Q: The target is a small secreted protein from a fungus of the leotiomyceta, or possibly one domain of it: MQYSTILAILATATSSLAAPLASAQPTWTIQDFQRTCATDGTSCNYSYAINTNDGSAATKCTYTVTGTSADPAARKAYQDVSCGNYRIGSTWSGQFGADHGFQTLSVVNGAKIVYPAYTDAQLASGGVVKPDQSYEAQPWP
The starting design is a 74-residue minibinder: MSEEDRELVRKAVREELPDYEIIALIPIDQLLDNIFLFAARVRDKREPGKEELVIAVLHDDEVSLQAHLIEFKR

Backbone model:
Amino acid sequence: MQYSTILAILATATSSLAAPLASAQPTWTIQDFQRTCATDGTSCNYSYAINTNDGSAATKCTYTVTGTSADPAARKAYQDVSCGNYRIGSTWSGQFGADHGFQTLSVVNGAKIVYPAYTDAQLASGGVVKPDQSYEAQPWP
Amino acid sequence: MSEEDRELVRKAVREELPDYEIIALIPIDQLLDNIFLFAARVRDKREPGKEELVIAVLHDDEVSLQAHLIEFKR
């Protein structure tokens, strides 16, 4: 059971043969991710779109997270932010060191989830992250 | 979080990213049941000044690498 599986490509196969045809999980793209924070740490505005790559229109997400100078918004965990049919959560980690901070989001639509991640270095300018990042959506719940 | 779970993740990262070495592996706090997230700090063996982030998901003893090779520093 050592294989990392992913991918990807696959449909559910009920036989013992691996089918090469895709019942692969869909790929979601997080478009134009941007976090813009007040210099005093009290707020961060988020803007991005969620594209399921299934022909439907991408869902635009905008929201604000608040914090304090002692507990800055850029490092604050949050959950249950509504964005169309999605619920958004996030945690920040400094466990790799203060200069290796990163944020991992959860993006859930009631059937599937992705875990977008961004480093503090990617987000530090407040600019739009390019290229856009894509993830295989996993079943959940 | 068991050491067995961590070793499954390390194995998956090494298999999927054979040109990279794992510098550190940590679990990520997250609020959803029955999914375990890990973050790996990795380094391209051929470009040692550049460290990158990989996010891995462990569910039912299967590991999926979710995030891309994302540079920590510029």
């Amino acid at each position: 059971m050592q294989y990392s599986t992913i991918l990807a490509i696959l449909a559910t196969a009920t036989s013992s043969l691996a089918a090469p045809l895709a019942s692969a999980q869909p790929t979601w793209t997080i478009q134009d991710f941007q976090r813009t924070c007040a210099t005093d740490g009290t707020s961060c505005n988020y803007s991005y779109a969620i594209n399921t790559n299934d022909g439907s229109a991408a869902t635009k997400c905008t929201y604000t997270v608040t914090g304090t100078s002692a507990d800055p918004a850029a490092r604050k965990a949050y959950q249950d932010v509504s964005c169309g049919n999605y619920r958004i959560g996030s945690t920040w980690s400094g466990q790799f060191g203060a200069d290796h901070g990163f944020q991992t989001l959860s993006v859930v639509n009631g059937a599937k989830i992705v875990y977008p991640a961004y480093t503090d270095a990617q987000l530090a300018s407040g600019g739009v992250v390019k290229p856009d990042q894509s993830y295989e959506a996993q079943p959940w719940p | 979080m068991s050491e067995e779970d961590r070793e499954l993740v390390r194995k998956a990262v090494r298999e999927e990213l054979p040109d990279y070495e794992i510098i550190a592996l940590i679990p990520i706090d997250q609020l959803l049941d029955n999914i375990f997230l890990f973050a790996a700090r990795v380094r391209d063996k051929r470009e040692p000044g550049k460290e990158e982030l990989v996010i891995a998901v462990l569910h039912d003893d299967e590991v999926s690498l979710q995030a891309h090779l994302i540079e920590f520093k510029r």
Where do they meet?

A: Four binder strands and their loops lie against a largely aromatic target surface. Phe96, His100 and Phe102 sit toward one end, Thr104, Tyr115 and Ala117 in the middle, and Trp140 toward the other end. All structures and binding changes here are computed, not measured. Each variant carries mutations in the binder and is compared with the baseline, the best design so far.

Q: Which binds more tightly, the Lys73→Tyr variant or the baseline?

A: Neither; they look equivalent in the prediction. Lys73, in the binder's tail, forms a salt bridge with target Asp99. Tyrosine gives that up and rests against target His100. The binder shifts, gaining contacts through Leu53 and Leu69 but losing hydrogen bonds from Arg41 and Glu71. The changes seem to cancel, and the baseline stays.

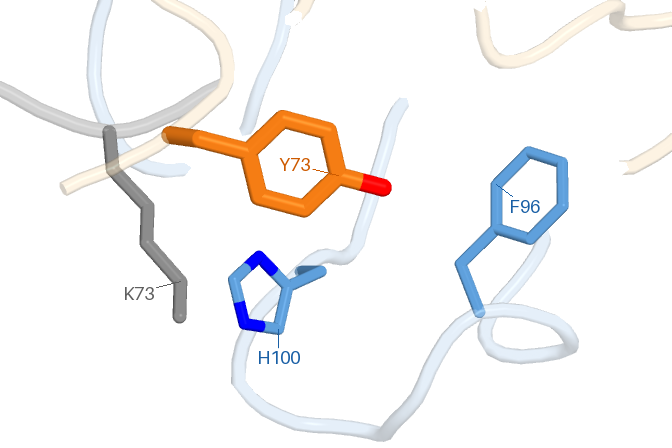
Lys73→Tyr near target Phe96 and His100, with the old binder laid onto the new pose, the old side chain gray, the new one orange and target residues blue. Here and below, any dashes link polar atoms that lie close in one sampled model; a bond that most other predictions lack is treated as absent in the text.

Q: How do Ala39→Tyr and His68→Ser together alter recognition of the target?

A: Predicted recognition worsens sharply, and no reliable binding arrangement emerges. Ala39, on the binder's second strand, fits against target Phe96 and Phe102, whereas His68 has no lasting contact. A tyrosine ring probably cannot fit where a methyl group sat, though the pair leaves the cause uncertain.

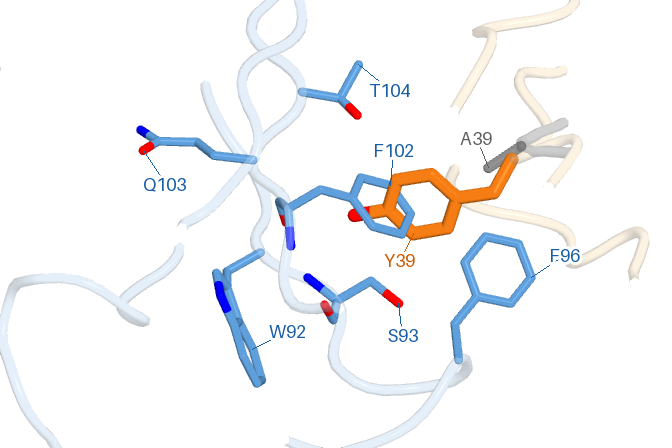
Ala39→Tyr, laid onto the earlier pose, near target Phe96, Phe102 and Thr104.

Q: Would Ala24→Gly, Leu31→Phe and Ala67→Phe be a step backward?

A: No, a predicted step forward, and all three enter the baseline. On the first strand, Leu31 touched target Gln79, while Phe31 lies against target Ser106, Tyr115 and Trp140. Gly24 loosens contact with target Phe96, position 67 stays peripheral, and binder Arg41 gains a hydrogen bond to target His100. A ring settling among aromatic neighbours is a plausible explanation, but no mutation can be credited alone.

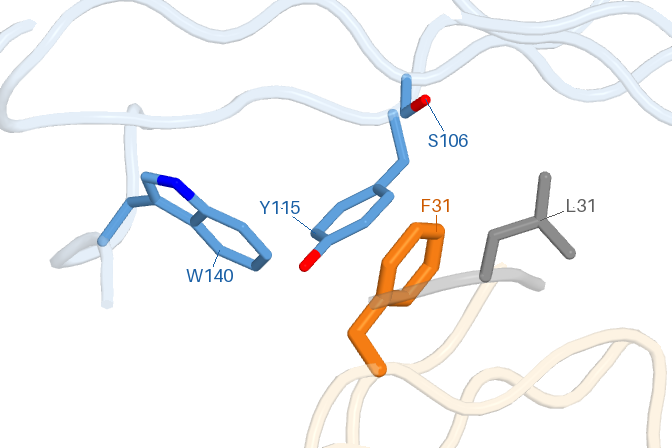
Leu31→Phe beside target Ser106, Tyr115 and Trp140, with the old binder laid onto the new pose.

Q: Does the Lys73→Ser variant lose or gain affinity?

A: Neither, as modelled, so lysine stays. The short serine drops the salt bridge to target Asp99 and finds no steady partner. That charge pair seems to contribute little, as is common where water competes at an interface edge.

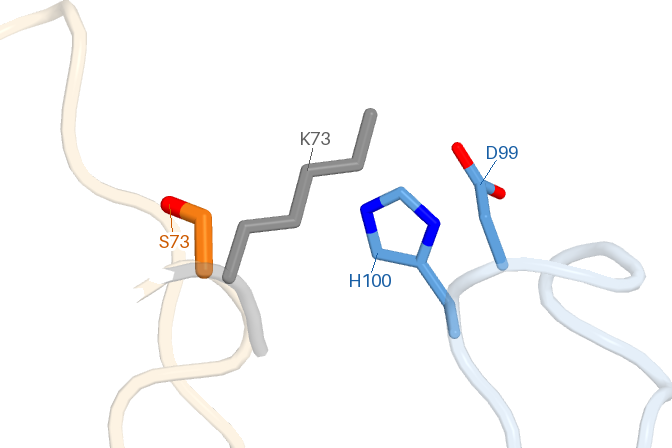
Lys73→Ser near target Asp99 and His100.

Q: Compare Leu32→Phe with the baseline: which holds the target more tightly?

A: They are predicted to be about level. Leu32, in a binder loop, covers target Trp140 and Pro141. Phenylalanine keeps Trp140 and swaps Pro141 for Ile113. Binder Gln30 and Phe31 pick up contacts, while Ile28 leaves target Thr104. The larger ring appears to rearrange the packing without improving it, and leucine stays.

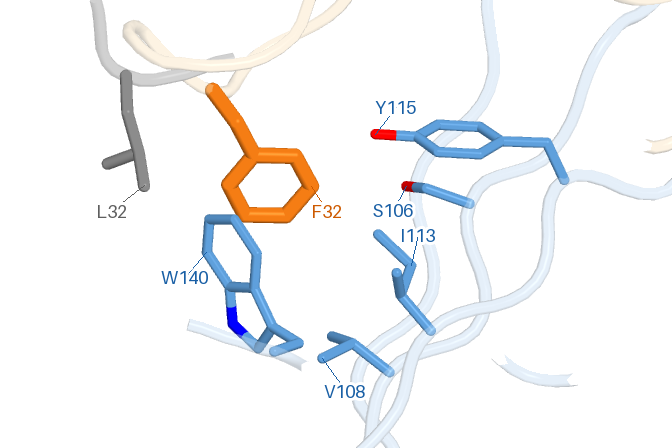
Leu32→Phe near target Ile113, Tyr115 and Trp140, with the old binder laid onto the new pose.

Q: What does Ile26→Ala do to recognition?

A: Predicted recognition is essentially unchanged. Ile26, on the first strand, reaches target Gln95, Phe96 and Phe102. Alanine loses Phe102, and elsewhere binder Ser64 gains a hydrogen bond to target Gln138. Bulk looks dispensable here, perhaps because other residues also cover Phe102. The baseline keeps isoleucine.

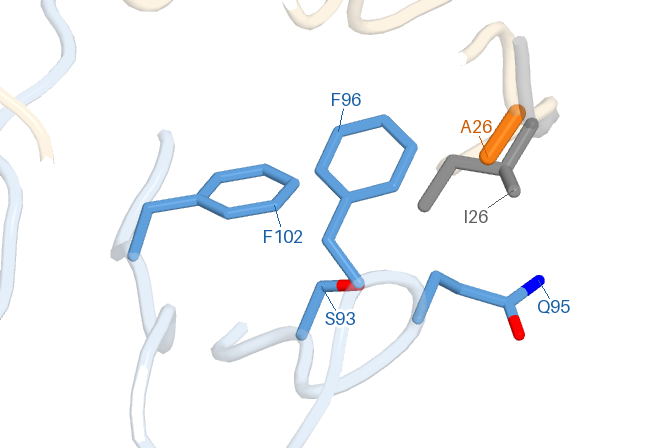
Ile26→Ala beside target Gln95, Phe96 and Phe102.

Q: Would Ala40→Val set the binder back?

A: No, the prediction is more like standing still, and alanine stays. Ala40 only grazes target Phe96, and valine makes no lasting contact. Side chains alternate faces along a strand, so with binder residues 39 and 41 facing the target, this one probably points away.

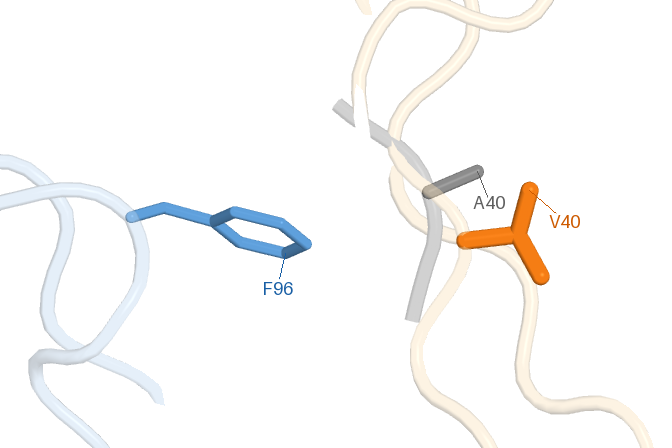
Ala40→Val near target Phe96.

Q: Is affinity lost or gained with Gln66→Phe?

A: Predicted affinity falls steeply. Gln66, on the fourth strand, lies against target Tyr115 and Tyr135 and hydrogen-bonds to the backbone of Glu136. Phenylalanine cannot make that bond and only brushes Glu136 and Gln138. The binder shifts, and its Ile28 loses target Phe102. Despite the tyrosines nearby, this spot seems to suit a slender, neutral amide better than a rigid ring.

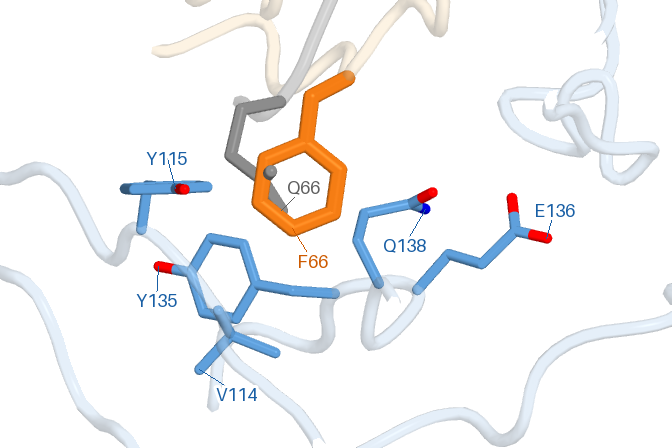
Gln66→Phe near target Tyr115, Tyr135, Glu136 and Gln138.

Q: Which binds more tightly, the baseline or a variant with Ile28→Val and Arg41→Lys?

A: The variant, by prediction, and it becomes the baseline. Val28, on the first strand, keeps target Phe102 but no longer reaches Thr104. Lys41, on the second, still lies along target Phe96 but lacks arginine's hydrogen bonds to that residue's backbone and to His100. Both side chains shrink and lose contacts, so the contacts do not explain the gain or show which mutation matters.

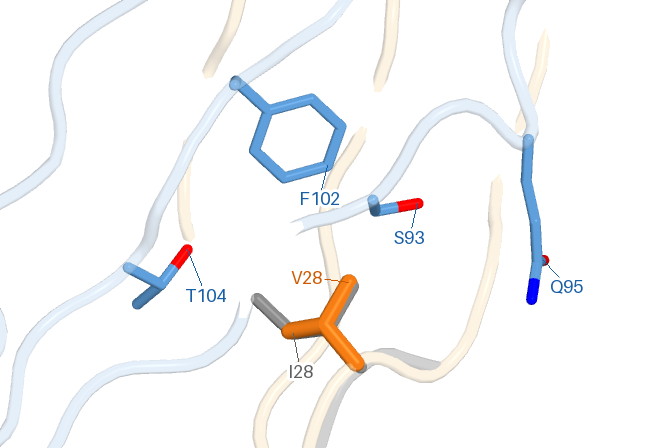
Ile28→Val near target Gln95, Phe102 and Thr104.

Q: How does recognition respond to Leu32→Met, Ala39→Leu and Gln66→Glu?

A: It is predicted to be far worse, with no dependable placement of the binder. Methionine is a mild change beside target Trp140 and Pro141. Leucine, however, adds bulk against target Phe96 and Phe102, and glutamate brings a negative charge to target Tyr115 and Tyr135, near Glu136. Crowding or repulsion could be responsible, and this variant cannot separate them.

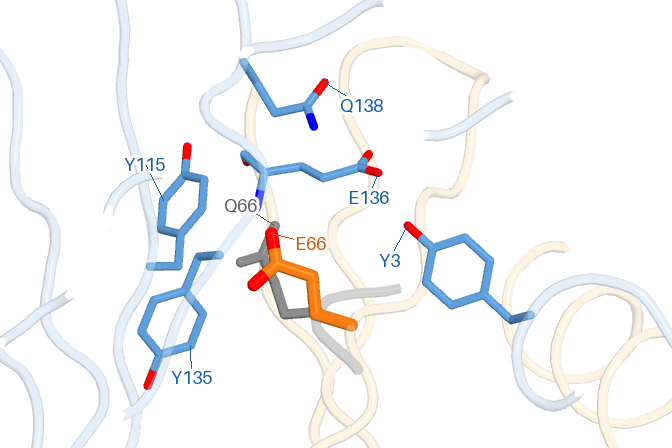
Gln66→Glu near target Tyr115, Tyr135, Glu136 and Gln138.

Q: Would Lys41→His with Ile55→Gln be a step backward?

A: Yes, predicted binding worsens greatly, and the binder has no trustworthy position. In the baseline, Lys41 lies along target Phe96, and Ile55, on the third strand, meets target Ala117. Histidine is shorter and stiffer than lysine, and glutamine puts a polar group in the middle of the interface. Either might disrupt the fit.

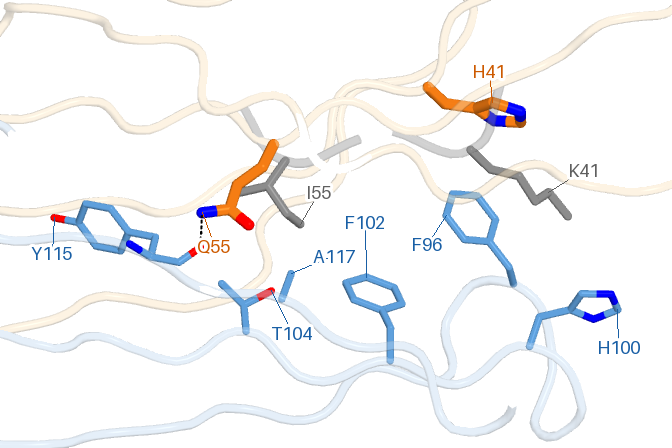
Ile55→Gln and Lys41→His near target Phe96, His100, Tyr115 and Ala117.

Q: Does a variant with Leu32→Arg and Lys41→His lose or gain affinity?

A: It loses predicted affinity. Arg32 keeps target Pro141 but lets go of Trp140, which leucine covered. His41 touches target Phe96, as lysine did. Uncovering the tryptophan may cost something, but histidine could matter despite its similar contact.

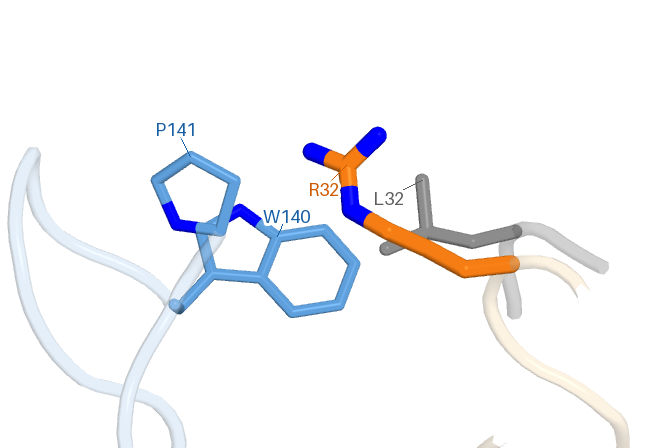
Leu32→Arg beside target Trp140 and Pro141.

Q: Between Lys73→Pro and the baseline, which binds more tightly?

A: The proline variant is predicted to, and it becomes the baseline. Lys73 by now only skims target Asp99 and Ala121. Pro73 nestles against target His100 and Ala121, and its backbone hydrogen-bonds to His100. Binder Lys41 gains hydrogen bonds to His100 and the Phe96 backbone, and the Val28 backbone gains one to target Thr91, while binder Glu51 loses its bond to His100. Since tyrosine and serine did not help, removing the charge seems insufficient. Proline's ring may hold the tail in a shape that fits.

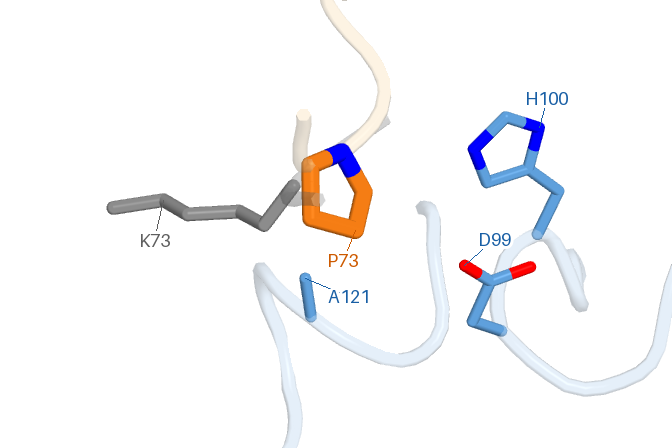
Lys73→Pro near target Asp99, His100 and Ala121.

Q: How do Leu37→Phe and Ala39→Leu change recognition?

A: Predicted recognition deteriorates badly, leaving no credible bound arrangement. Both mutations enlarge the second strand's contact face, where Leu37 meets target Thr104 and Tyr115 and Ala39 meets Phe96 and Phe102. Every variant with a larger residue at 39 has fared this way. That suggests a lack of room, although each carries other mutations too.

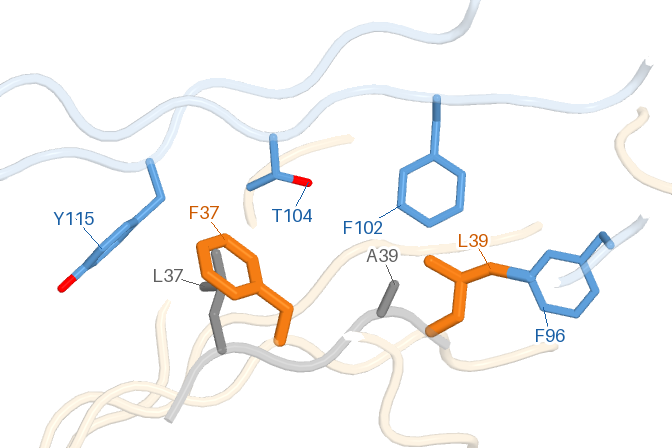
Leu37→Phe and Ala39→Leu near target Phe96, Phe102, Thr104 and Tyr115.

Q: Would Leu32→Arg, Asp33→Pro and Ile55→Gln set the binder back?

A: Yes, modelled binding worsens. Arg32 only grazes target Trp140 and Pro141, and position 33 stays clear of the target. Gln55 keeps isoleucine's contacts with target Thr104 and Ala117 and adds hydrogen bonds to Thr104 and the Tyr115 backbone. Among other changes, binder Val28 loses its bond to target Thr91, and Gln66 leaves Tyr115. Burying an amide means stripping away its water, a cost the new bonds may not repay, though the loop mutations could also contribute.

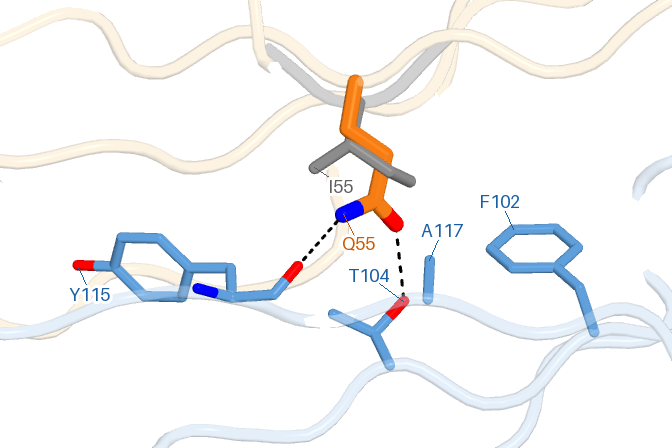
Ile55→Gln near target Phe102, Thr104, Tyr115 and Ala117.

Q: With Pro73 in the baseline, do Lys41→His and Ile55→Gln lose or gain affinity?

A: They lose predicted affinity, though less drastically than before. His41 still touches target Phe96 but lacks lysine's hydrogen bonds to its backbone and to His100. Gln55 again bonds to target Thr104 and the Tyr115 backbone. Meanwhile, binder Val28 loses its bond to target Thr91, Leu32 leaves Trp140, and Phe72 leaves Phe96. The new central bonds seem not to offset losses at both ends.

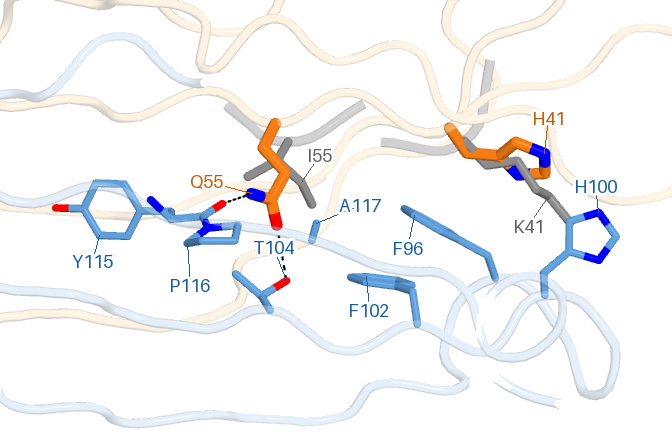
Ile55→Gln and Lys41→His near target Phe96, His100, Thr104, Tyr115 and Ala117.

Q: Compare a variant carrying Met1→Ala, Leu32→Arg and His59→Lys with the baseline: which binds more tightly?

A: Neither stands out in the prediction, so the baseline holds. Position 1 makes no steady contact. Arg32 here covers target Trp140 and Pro141, as leucine does. On the third strand, His59 only brushed target Pro139 and Pro141, whereas Lys59 hydrogen-bonds to their backbones. Binder Gln66 also regains its bond to the target's Glu136 backbone. Arginine may therefore be tolerable at 32, unless these gains mask a cost.

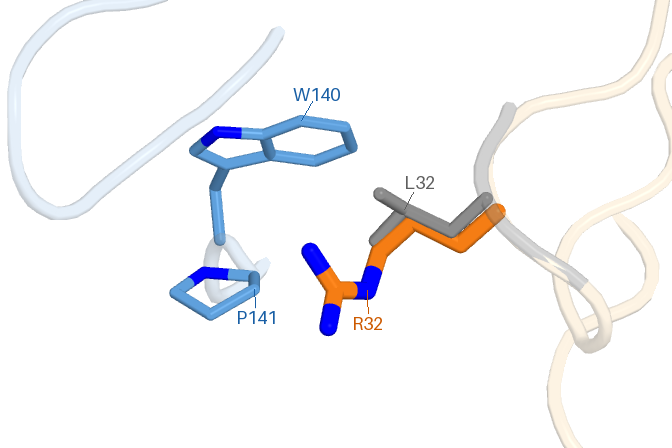
Leu32→Arg beside target Trp140 and Pro141.

Q: How does Glu71→Gln affect recognition?

A: Predicted recognition stays about the same, and glutamate is kept. Either side chain in this binder loop makes only glancing contact with target Thr119, so the charge probably has little to act on.

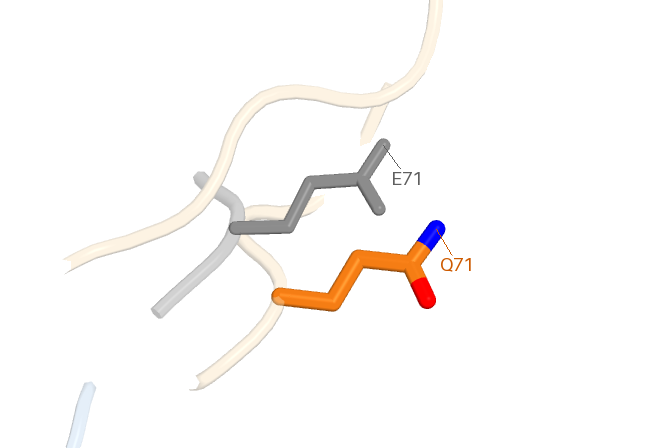
Glu71→Gln, with no target residue close enough to be drawn.

Q: Would Asp29→Lys with Ile55→Gln be a step backward?

A: Yes, binding is expected to worsen. Position 29, on the first strand, stays marginal, skimming target Gln79 instead of Thr91. Gln55 makes the same hydrogen bonds to target Thr104 and Tyr115, and binder Val28 again gains contact with Thr104 while losing its bond to Thr91. Glutamine at 55 is never tested alone, but it is the common thread in several setbacks, which points to a poor match.

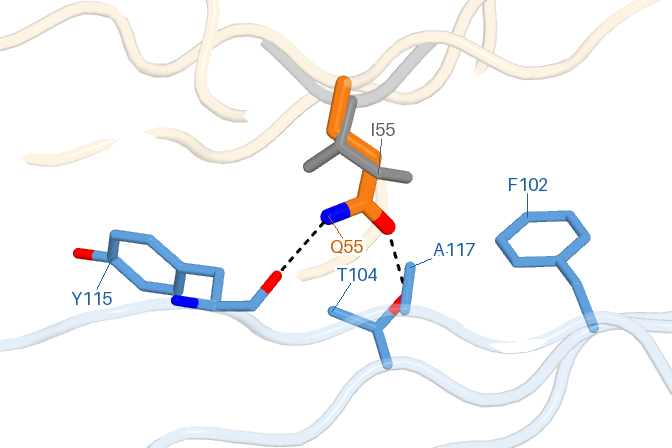
Ile55→Gln beside target Phe102, Thr104, Tyr115 and Ala117.

Q: Which design comes out best overall?

A: The Lys73→Pro variant, which also carries Ala24→Gly, Ile28→Val, Leu31→Phe, Arg41→Lys and Ala67→Phe. It is predicted to bind far better than the start, with a confidently modelled interface. Its sequence is: MSEEDRELVRKAVREELPDYEIIGLIPVDQFLDNIFLFAAKVRDKREPGKEELVIAVLHDDEVSLQFHLIEFPR

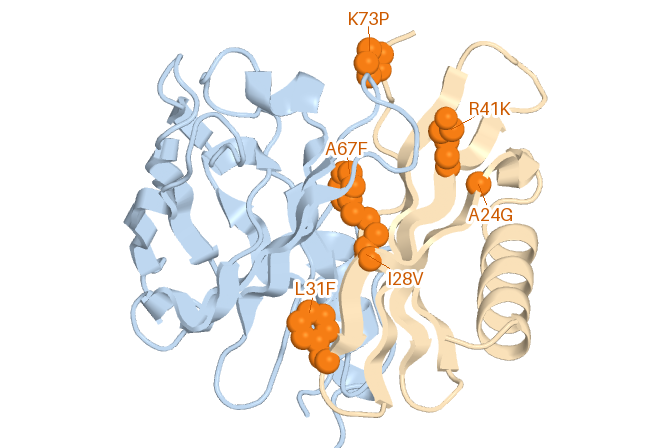
The whole final complex, with the target pale blue, the binder pale orange and side chains that differ from the start as orange spheres.

Q: What does this target want from a binder?

A: The predictions favor a close-fitting, mostly nonpolar face. Binder Ile26, Val28, Ala39, Leu53 and Phe72 gather around target Phe96 and Phe102, where position 39 appears to need a small side chain and 26 tolerates one. In the middle, aliphatic Leu37, Ile55 and Val57 cover target Thr104, Tyr115 and Ala117. Toward target Trp140, the favored design has an aromatic ring at 31 and hydrophobic residues at 32 and 35, with some latitude at 32.

At the margins, the predictions favor neutral glutamine at 66 beside target Tyr115, a long, flexible lysine at 41 reaching target Phe96 and His100, and proline at 73 against His100. Only the preferences at 66 and 73 rest on single mutations; those at 31, 39, 41 and 55 are inferred from combinations.

The changes to avoid are a phenyl ring at 66 and, probably, bulk at 39, histidine at 41 and glutamine at 55. Neither a salt bridge to target Asp99 nor extra hydrogen bonds in the nonpolar centre is a dependable route to tighter predicted binding.